# Replacements in a nanobody against Ras suppressor protein 1

The target was Ras suppressor protein 1 (UniProt Q01730).

Target sequence: SKSLKKLVEESREKNQPEVDMSDRGISSMLDVNGLFSLAHITQLVLSHNKLTTVPPNVAELKNLEVLNFFNNQIEELPTQISSLQKLKHLNLGMNRLNTLPRGFGSSRLLEVLELTYNNLNEHSLPGNFFYLTTLRALYLSDNDFEILPPDIGKLTKLQILSLRDNDLISLPKEIGELTQLKELHIQGNRLTVLPPELGNLDLTGQKQVFKAENNPWVTPIADQFQLGVSHVFEYIRSETYKYLYGRHMQANPEPPKKNNDKSKKISRKPLAAKNK

Starting nanobody: QGQLVESGGGLVQPGGSLRLSCADAGFTFDLYAMAWYRQAPGKERELVARITYGGRTNYADFVKGRFTISRDNAKSTLYLQMNSLKPEDTAMYYCAATRYTEYDLRPTSYDYWGQGTRVTVSA

Modelled complex:
């Protein structure tokens, strides 16, 4: 494969808009000479490297539309990440993030945010996170969320929301405000009931995806899942269920015990081995 | 839900051309990176070509220059134009889709797969 120096030189000389530096053992973006001079690039791929931080210099790549840090060891992001005004796709999956920087929600064009396999919870999100109203896909799978903030309802353009394998004990009623949603992944949580407002969404058709397995559903809901997803949605729209849900929430039962095996979580280990 | 369906395979003579299509029934087609894989009898499934949602392409060494991958997000359709076909291109061709987060080219890292379409190039 070409050296990093050659990749930078060729991009500069040929005005190439896309640079792929994946799987190069890179520990610091500052060690890649000339990288930040490539102001013309629209796509930068740094997946499968050994990055632990991202320098503020990333903001110098002002034309970036796609920035991919998948499968690194990144522990924090600079506040300057949100100054990338053309950014549409940001991939931070399989890293070591436990927080997002102040002002993160200031990215005005962001459509896809991949945060799967990190150490995030509801307290990790900055105050303006839900200003990311251009988001079409939000992947939060394999994190440590116990609740999903009600402000999720502000992300009205969402078509994909993945919350697989968190520690969620409930979904907010505002989930029903996501009228463009086509895929909802909530499997592998601690969910016992569904908010009736989820019934406002059309997630049962052939063009939609609703995945909810591996949750401790109460028997009336579990019975509907045995019949199929369409039966679940018919049930949660019923007056019978709305009454039952209200009584359930009023009783405020103790959530099911956490039982996740955190030792298998990829974000806590360097990924130097073969992909799975 | 989210099912990929390939078409366009068939029997062709060496040097001929075929255009494969892969239709996605889902609404989220344009949020996925797409790929074509192939599997000849007795061989492992291998990457042919991939394309990001933004149009960036990557080709296996054995097909570079002869095949062109493309996508039409408005029609939710992925294409593979295959020219200068050789008998060794005989295989079952599969369409695959994954989130942009997956640069792993192994089949098990893709979210969705089609059932395949057969291409036979006569010896």
């Amino acid at each position: 494969s070409k050296s990093l120096k050659k990749l930078v030189e060729e991009s500069r000389e040929k005005n190439q808009p896309e640079v792929d530096m994946s799987d190069r053992g890179i520990s610091s973006m500052l060690d890649v000479n000339g990288l930040f001079s490539l102001a013309h690039i629209t796509q930068l791929v740094l997946s499968h490297n050994k990055l632990t931080t991202v320098p503020p210099n990333v903001a110098e790549l002002k034309n970036l539309e796609v920035l991919n840090f998948f499968n690194n060891q990144i522990e924090e992001l600079p506040t300057q990440i949100s100054s990338l005004q053309k950014l549409k796709h940001l991939n931070l999956g399989m890293n070591r993030l436990n927080t997002l920087p102040r002002g993160f929600g200031s990215s005005r064009l962001l459509e896809v945010l991949e945060l799967t396999y990190n150490n995030l919870n509801e307290h990790s999100l900055p105050g303006n996170f839900f200003y990311l109203t251009t988001l079409r896909a939000l992947y939060l799978s394999d994190n440590d969320f116990e609740i999903l903030p009600p402000d999720i309802g502000k992300l009205t353009k969402l078509q994909i929301l993945s919350l697989r394998d968190n520690d969620l004990i409930s979904l907010p009623k505002e989930i029903g405000e996501l009228t463009q949603l086509k895929e909802l992944h909530i499997q592998g949580n601690r969910l016992t009931v569904l908010p009736p407002e989820l019934g406002n969404l059309d997630l049962t058709g052939q063009k939609q995806v609703f995945k909810a397995e591996n949750n401790p559903w109460v028997t009336p809901i579990a019975d509907q899942f045995q019949l199929g997803v369409s039966h679940v949605f018919e049930y949660i729209r019923s007056e019978t269920y709305k009454y039952l849900y209200g009584r359930h929430m009023q009783a405020n039962p103790e959530p099911p015990k956490k039982n996740n095996d955190k030792s298998k979580k990829i974000s806590r280990k360097p990924l130097a081995a073969k992909n799975k | 839900q989210g099912q990929l369906v390939e078409s366009g395979g068939g029997l062709v003579q060496p040097g001929g051309s075929l255009r494969l299509s892969c239709a996605d029934a889902g609404f989220t087609f344009d949020l996925y990176a797409m790929a074509w894989y192939r599997q000849a009898p007795g061989k492992e499934r291998e990457l042919v070509a991939r394309i990001t949602y933004g149009g960036r392409t990557n080709y296996a060494d054995f097909v570079k220059g002869r095949f062109t991958i493309s996508r039409d997000n408005a029609k939710s359709t992925l294409y593979l134009q295959m020219n200068s076909l050789k008998p060794e291109d005989t295989a079952m061709y599969y369409c695959a889709a994954t989130r942009y987060t997956e640069y792993d080219l192994r089949p098990t890292s893709y979210d969705y797969w089609g059932q395949g379409t057969r291409v036979t190039v006569s010896a």

The structures and binding effects described here, however plausible, were computed rather than measured.

## Trial 1

With D104R in CDR3, predicted binding was about equivalent to that of the starting design. Neither aspartate nor arginine touched the target steadily, so the reversed charge had no obvious partner. The pose shifted, bringing binder Phe27 against target Gln208 but breaking the salt bridge from binder Arg56 to target Asp20. The replacement was dropped.

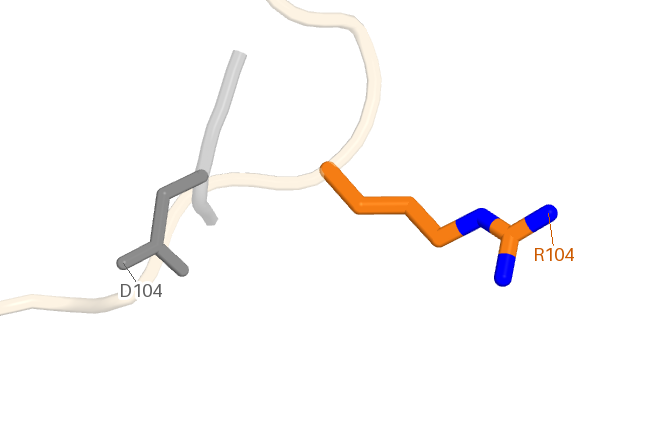
D104R, with the old binder overlaid on the new pose, the old side chain gray, the new one orange, and no target residue (otherwise blue) close enough to draw. Only one of the repeated predictions is pictured each time, with dashes for its possible hydrogen bonds; the text counts only contacts that most of the models share.

## Trial 2

Once the binder acquired Y53D in CDR2, the complex was predicted to be about as stable as before. Tyrosine had packed against target His89 and hydrogen-bonded to it, whereas the shorter aspartate only grazed it. New backbone hydrogen bonds to target Gln206 and Lys207 may have compensated. Tyrosine stayed.

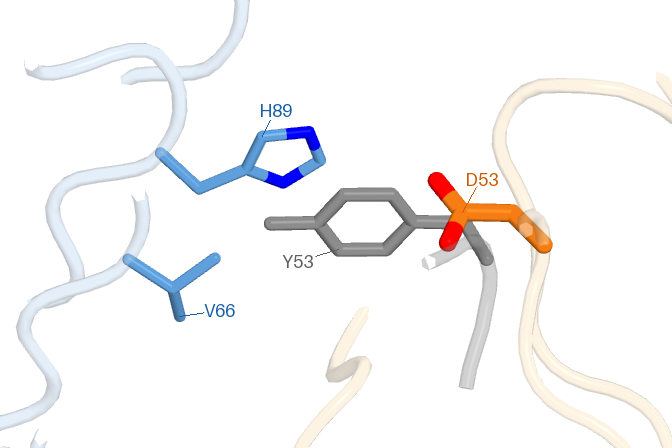
Y53D beside target Val66 and His89.

## Trial 3

R99K, E102Y and Y103W, all in CDR3, left the predicted hold much as it was. Lysine preserved arginine's charge, its salt bridge to target Glu114 and its awkward proximity to target Arg164. The new tyrosine made only glancing contact, while tryptophan kept the packing against target Val45. These largely similar contacts fitted the result, and nothing was kept.

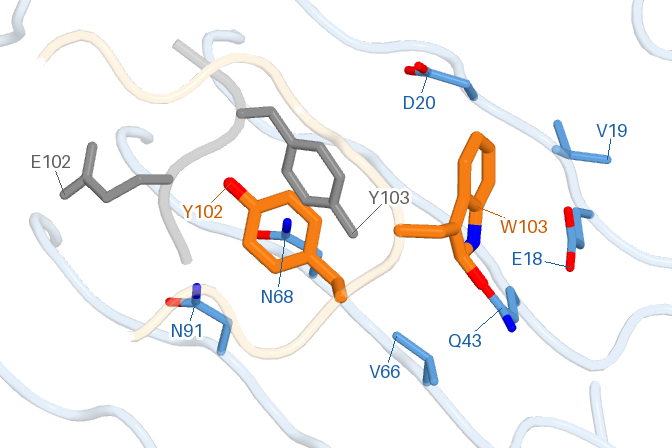
Y103W and E102Y near target Asp20, Val66 and Asn68, with the old binder overlaid on the new pose.

## Trial 4

Edited by Y100W and D104R, the binder was expected to bind about as strongly as before. Both positions had lacked steady contacts. Tryptophan now lay against target Phe70, Asn91 and Glu114, and arginine paired with target Asp23, although repulsion from target Arg24 may have offset that. The starting design remained the best design so far.

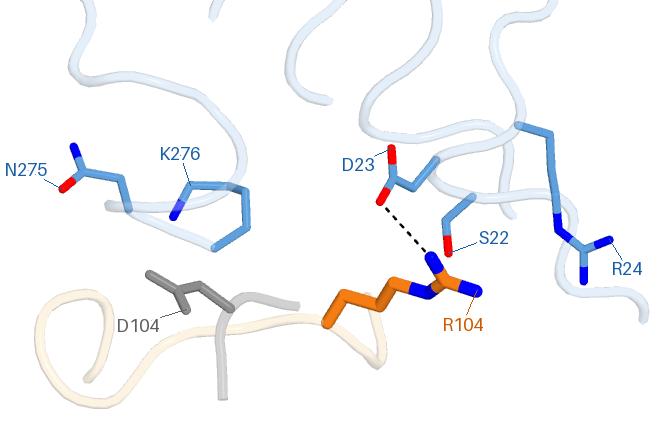
D104R with target Ser22, Asp23 and Arg24.

## Trial 5

For R99L with D104W, predicted binding was worse than for the best design so far. Leucine gave up the salt bridge to target Glu114 and packed against target Tyr139, Ile160 and His185. Tryptophan reached target His48 and Lys274 in a shifted pose. The contacts did not reveal which replacement caused the loss, and the pair was discarded.

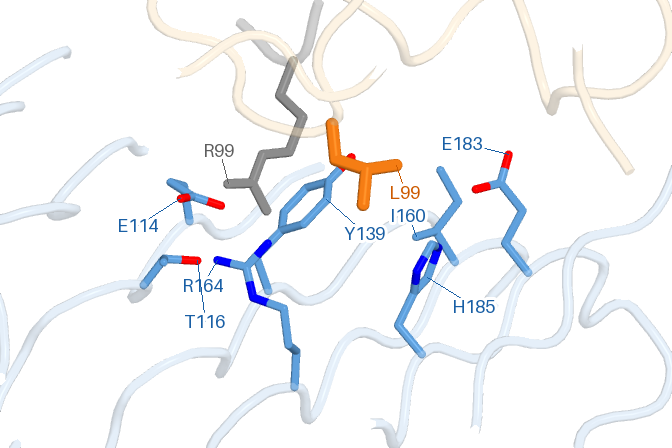
R99L among target Glu114, Tyr139, Ile160 and His185.

## Trial 6

Given F27D, R99L and Y103W, the modelled complex became more stable, and all three were carried forward. In CDR1, aspartate replaced a scarcely engaged phenylalanine and formed a salt bridge with target Lys182. Leucine again settled against target Tyr139, Ile160 and His185, removing a positive charge near target Arg164. Tryptophan merely brushed target His48, giving up tyrosine's packing on target Val45 and Asn68. R99L and Y103W had each appeared without a gain, which suggested that F27D or the combination mattered.

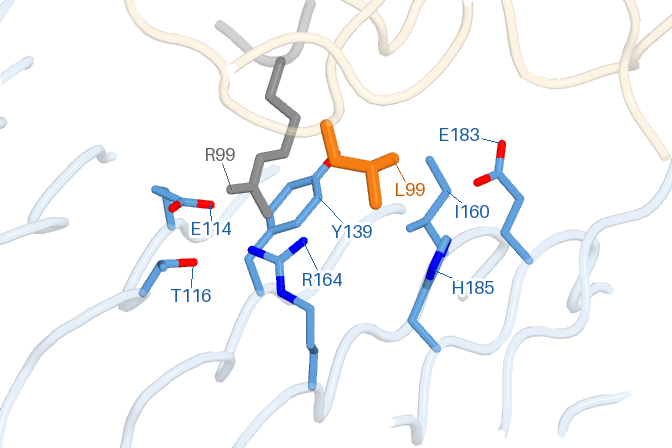
R99L with target Tyr139, Ile160, Arg164 and His185.

## Trial 7

D27F and L99K loosened the predicted hold relative to the best design so far. Phenylalanine could not maintain the salt bridge to target Lys182. Lysine lost leucine's packing against target Ile160 and His185 and put a positive charge back near target Arg164. Either could have contributed, and neither was kept.

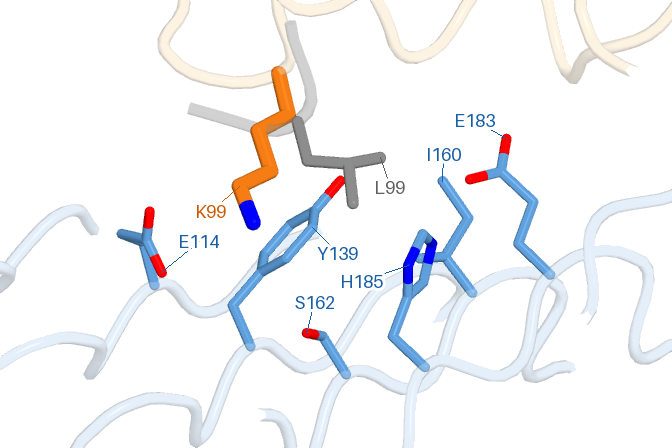
L99K with target Glu114, Tyr139, Ile160 and His185.

## Trial 8

With T52Y, G54L, F62S, T108S and S109E, the binder was predicted to bind more strongly, and this became the best design so far. In CDR2, leucine supplied a side chain where glycine had none, packing against target Val66 and His89. In CDR3, glutamate reached target Ile266 and hydrogen-bonded to the backbone of target Ser267, which serine had not done. The other three positions had no steady contact before or after, though indirect contributions could not be excluded.

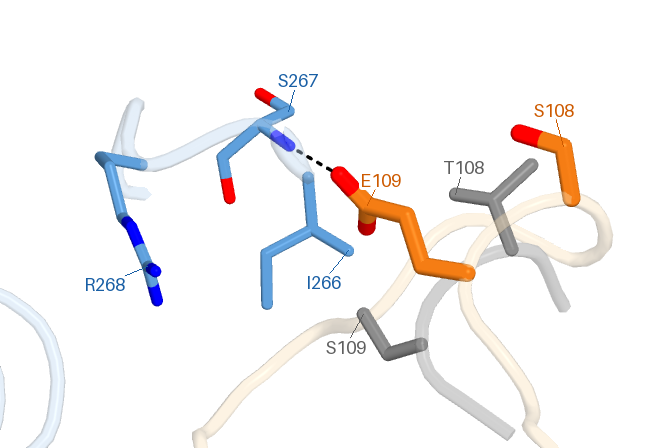
S109E and T108S beside target Ile266, Ser267 and Arg268.

## Trial 9

L54E, Y100H, D104W and L105D gave computed binding roughly equivalent to the best design so far. Tryptophan spread over target Phe70, Met94 and Ile266, but glutamate only skimmed the surface leucine had covered. Histidine lost tyrosine's hydrogen bond to target Arg164 and moved onto target Tyr117, while binder residue 105 stayed unengaged. Gains and losses may have cancelled, and the set was dropped.

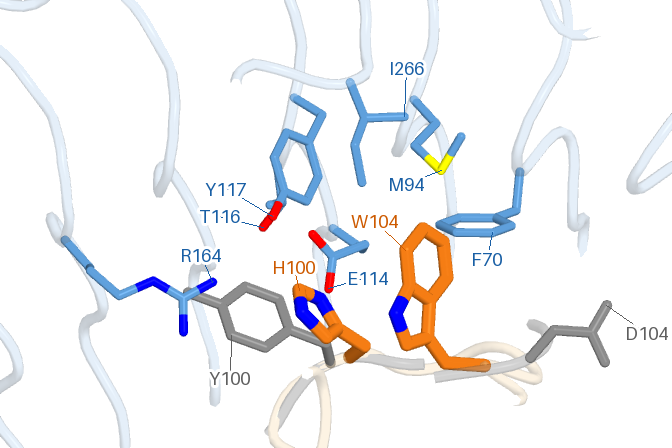
Y100H and D104W with target Phe70, Met94, Tyr117 and Arg164.

## Trial 10

When the binder acquired D27F, L54E and W103P, the complex was predicted to be less stable, and the set was rejected. Phenylalanine lay against target Lys182 and Lys207 without aspartate's salt bridges. Glutamate retained the contacts with target Val66 and His89, and proline exchanged target His48 for Leu271. Binder Thr28 and Tyr32 also lost contacts with target Glu183, so a disturbed CDR1 was one possible cause.

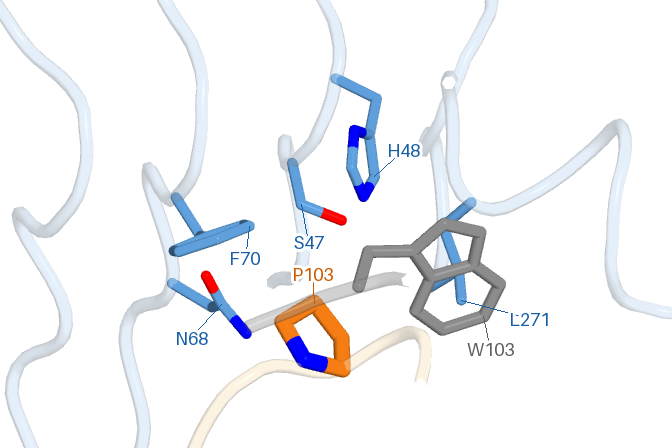
W103P near target His48, Phe70 and Leu271.

## Trial 11

L31F, L54E and D104R left the modelled hold looser, and none was retained. Phenylalanine touched more of the surface around target Arg136 and Ile160 than leucine had, but neighbouring binder Tyr32 lost its packing on target Glu183. Glutamate traded target His89 for Gln43. Arginine gained hydrogen bonds to the target backbone while approaching the like charge of target Lys276. Crowding or repulsion may have outweighed the added contacts.

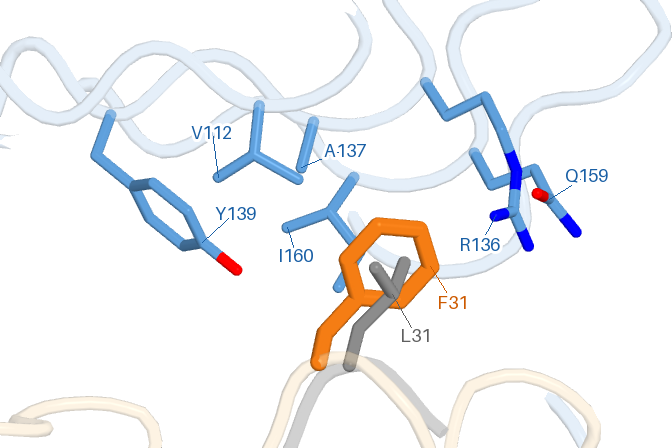
L31F among target Val112, Arg136, Gln159 and Ile160.

## Trial 12

Edited by L54E, D104W and L105D, the binder was expected to bind more strongly, and all three were adopted. Glutamate kept leucine's contact with target Val66 and hydrogen-bonded to target Asn68, with a backbone hydrogen bond to target Gln43. Tryptophan added target Met94 to aspartate's contact with target Leu271, both suitable partners for an indole ring. Binder Asp105 found no steady partner. Trial 9 had differed only by including Y100H, so histidine apparently cancelled the gain in that setting.

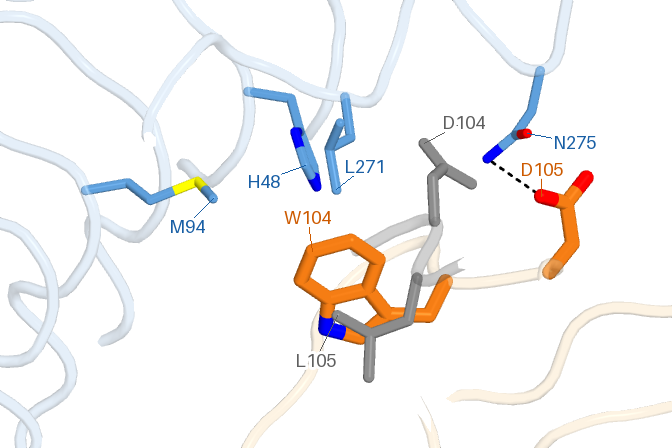
D104W and L105D with target His48, Met94, Leu271 and Asn275.

## Trial 13

For L31K, Y53S, Y100F, E102V and E109Y, predicted binding was far worse than for the best design so far. No reliable pose emerged, leaving only the old contacts as clues. Lysine replaced a leucine beside positively charged target Arg136, serine removed the ring resting on target His89, and valine could not reproduce glutamate's hydrogen bond to target Asn68. Binder positions 100 and 109 had been making little or no contact. All five were discarded.

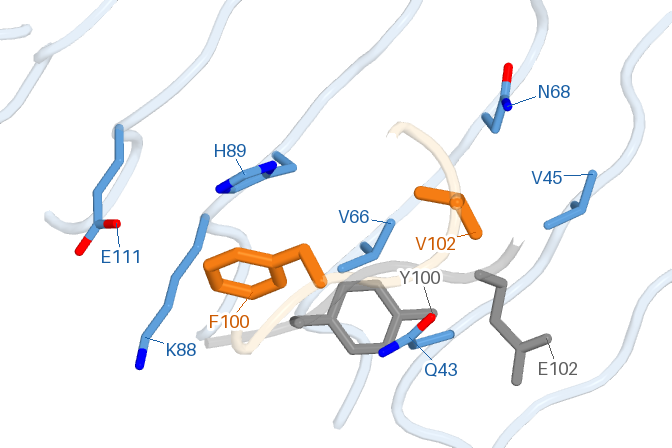
Y100F and E102V with target Val66, Asn68 and His89, the old binder overlaid on the new pose.

## Trial 14

Given Y32R, E102Y and W104M, the computed complex was less stable, and the set was dropped. Arginine formed a salt bridge with target Glu183 in place of tyrosine's hydrogen bond and packing. Binder Tyr102 stayed on target Phe70 but lost the bond to target Asn68, and methionine did not hold tryptophan's place on target Met94 and Leu271. The new charge pair apparently could not cover those losses.

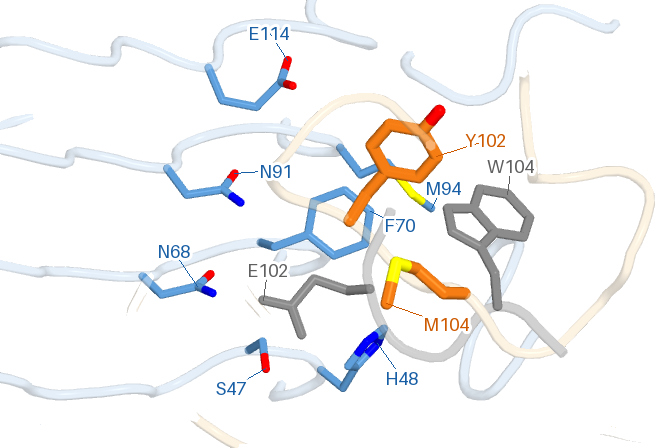
E102Y and W104M near target Asn68, Phe70 and Met94.

## Trial 15

Y52T, W103P and R106L left the predicted hold essentially unchanged and were not adopted. Proline gave up tryptophan's hydrogen bond and packing with target His48, but binder Trp104 moved onto that histidine, perhaps compensating. Leucine reached target Lys274 where arginine had been unengaged, and binder residue 52 remained out of steady contact.

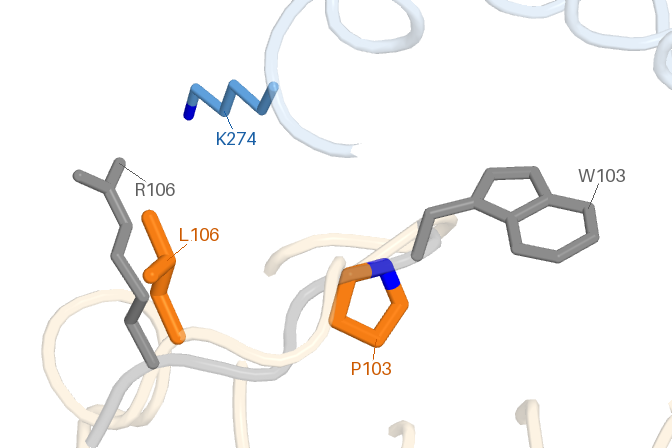
W103P and R106L with target Lys274, the old binder overlaid on the new pose.

## Trial 16

With T101K, W104D and D105L, the binder was predicted to bind less strongly. Lysine only grazed target Phe70 and Tyr139. Aspartate left tryptophan's nonpolar patch, and binder residues 104 and 105 both hydrogen-bonded to target Asn275. The shifted pose also broke the salt bridge from binder Asp27 to target Lys182. This fitted a useful role for tryptophan without isolating it, and nothing was kept.

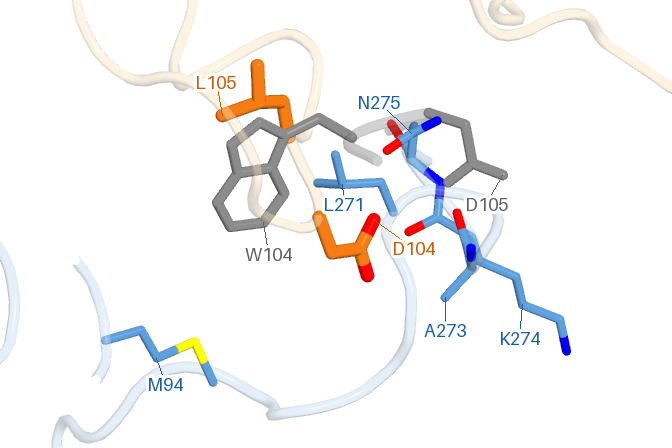
W104D and D105L with target Met94, Leu271, Lys274 and Asn275.

## Trial 17

After the binder acquired Y52T, W103G and R106L, the modelled complex was about as stable as before. Glycine abandoned target His48, threonine made no steady contact, and leucine just brushed target Arg268. As in trial 15, binder Trp103 seemed dispensable, but the best design so far stayed unchanged.

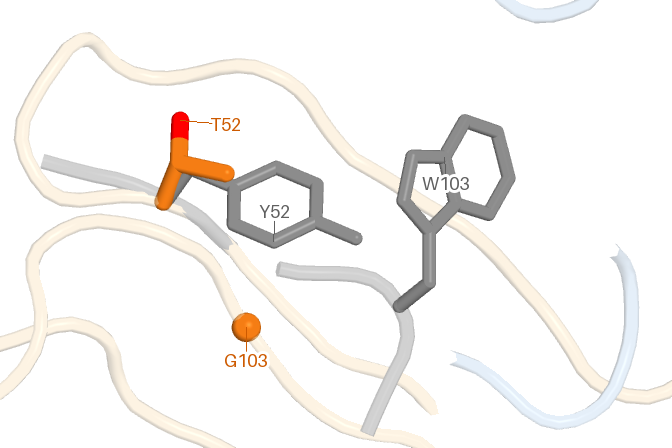
W103G and Y52T, with the old binder overlaid on the new pose and no target residue close enough to draw.

## Trial 18

D27F, Y52T, Y100H, W103P and R106L left the predicted hold slightly tighter, and all five were kept. None of the new residues touched the target steadily, and the old contacts of binder Asp27 with target Lys182 and binder Trp103 with target His48 disappeared. Binder Thr101 gained a hydrogen bond to target Glu114, but it had done so in trial 15 too. The contacts did not explain this small gain.

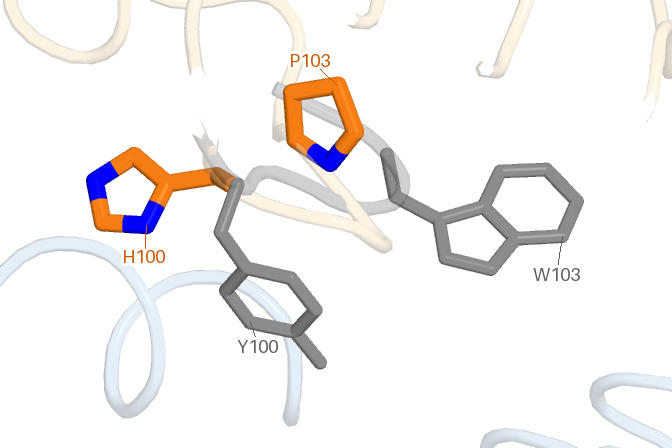
W103P and Y100H, with the old binder overlaid on the new pose and no target residue within drawing range.

## What the predictions favored

Trial 18 gave the best design overall, predicted to bind far better than the starting nanobody. It carried G54E, F62S, R99L, Y100H, Y103P, D104W, L105D, R106L, T108S and S109E.

Final sequence: QGQLVESGGGLVQPGGSLRLSCADAGFTFDLYAMAWYRQAPGKERELVARITYEGRTNYADSVKGRFTISRDNAKSTLYLQMNSLKPEDTAMYYCAATLHTEPWDLPSEYDYWGQGTRVTVSA

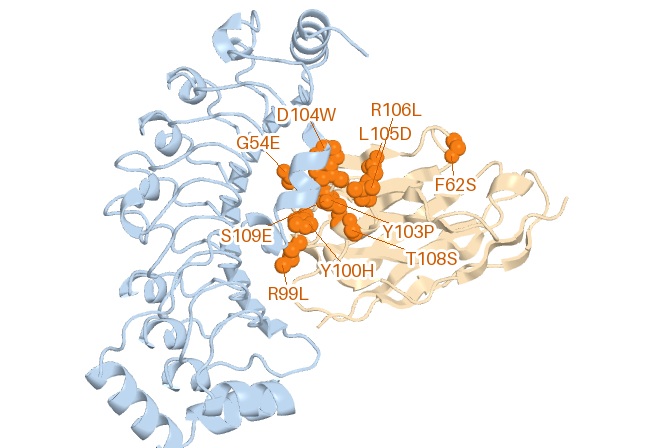
The final complex, with the target pale blue, the binder pale orange and side chains that differ from the start as orange spheres.

In the confidently modelled final interface, CDR1 supplied an acid, a compact hydrophobe and an aromatic hydrogen-bond donor: Asp30 paired with target Arg136, Leu31 packed against target Arg136 and Ile160, and Tyr32 bonded to target Glu183. CDR2 laid the ring of Tyr53 on target His89 and Val112, and the long side chain of Arg56 on target Val45.

In CDR3, the predictions favored nonpolar Leu99 against target Tyr139, Ile160 and His185, and a large aromatic, Trp104, by target Leu271, although both succeeded only in combinations. Between them they favored polar side chains, with binder Thr101 bonding to target Asn91 and Glu114, and binder Glu102 to target Asn68. The salt bridge from binder position 27 and the ring at 103 ultimately proved dispensable.

The predictions disfavored sets that put a positive charge at binder positions 31, 32 or 101, restored one at 99, enlarged Leu31 or removed Trp104, though none of those replacements was tried alone. Extra contacts did not reliably improve predicted binding, particularly when the pose shifted at the expense of CDR1.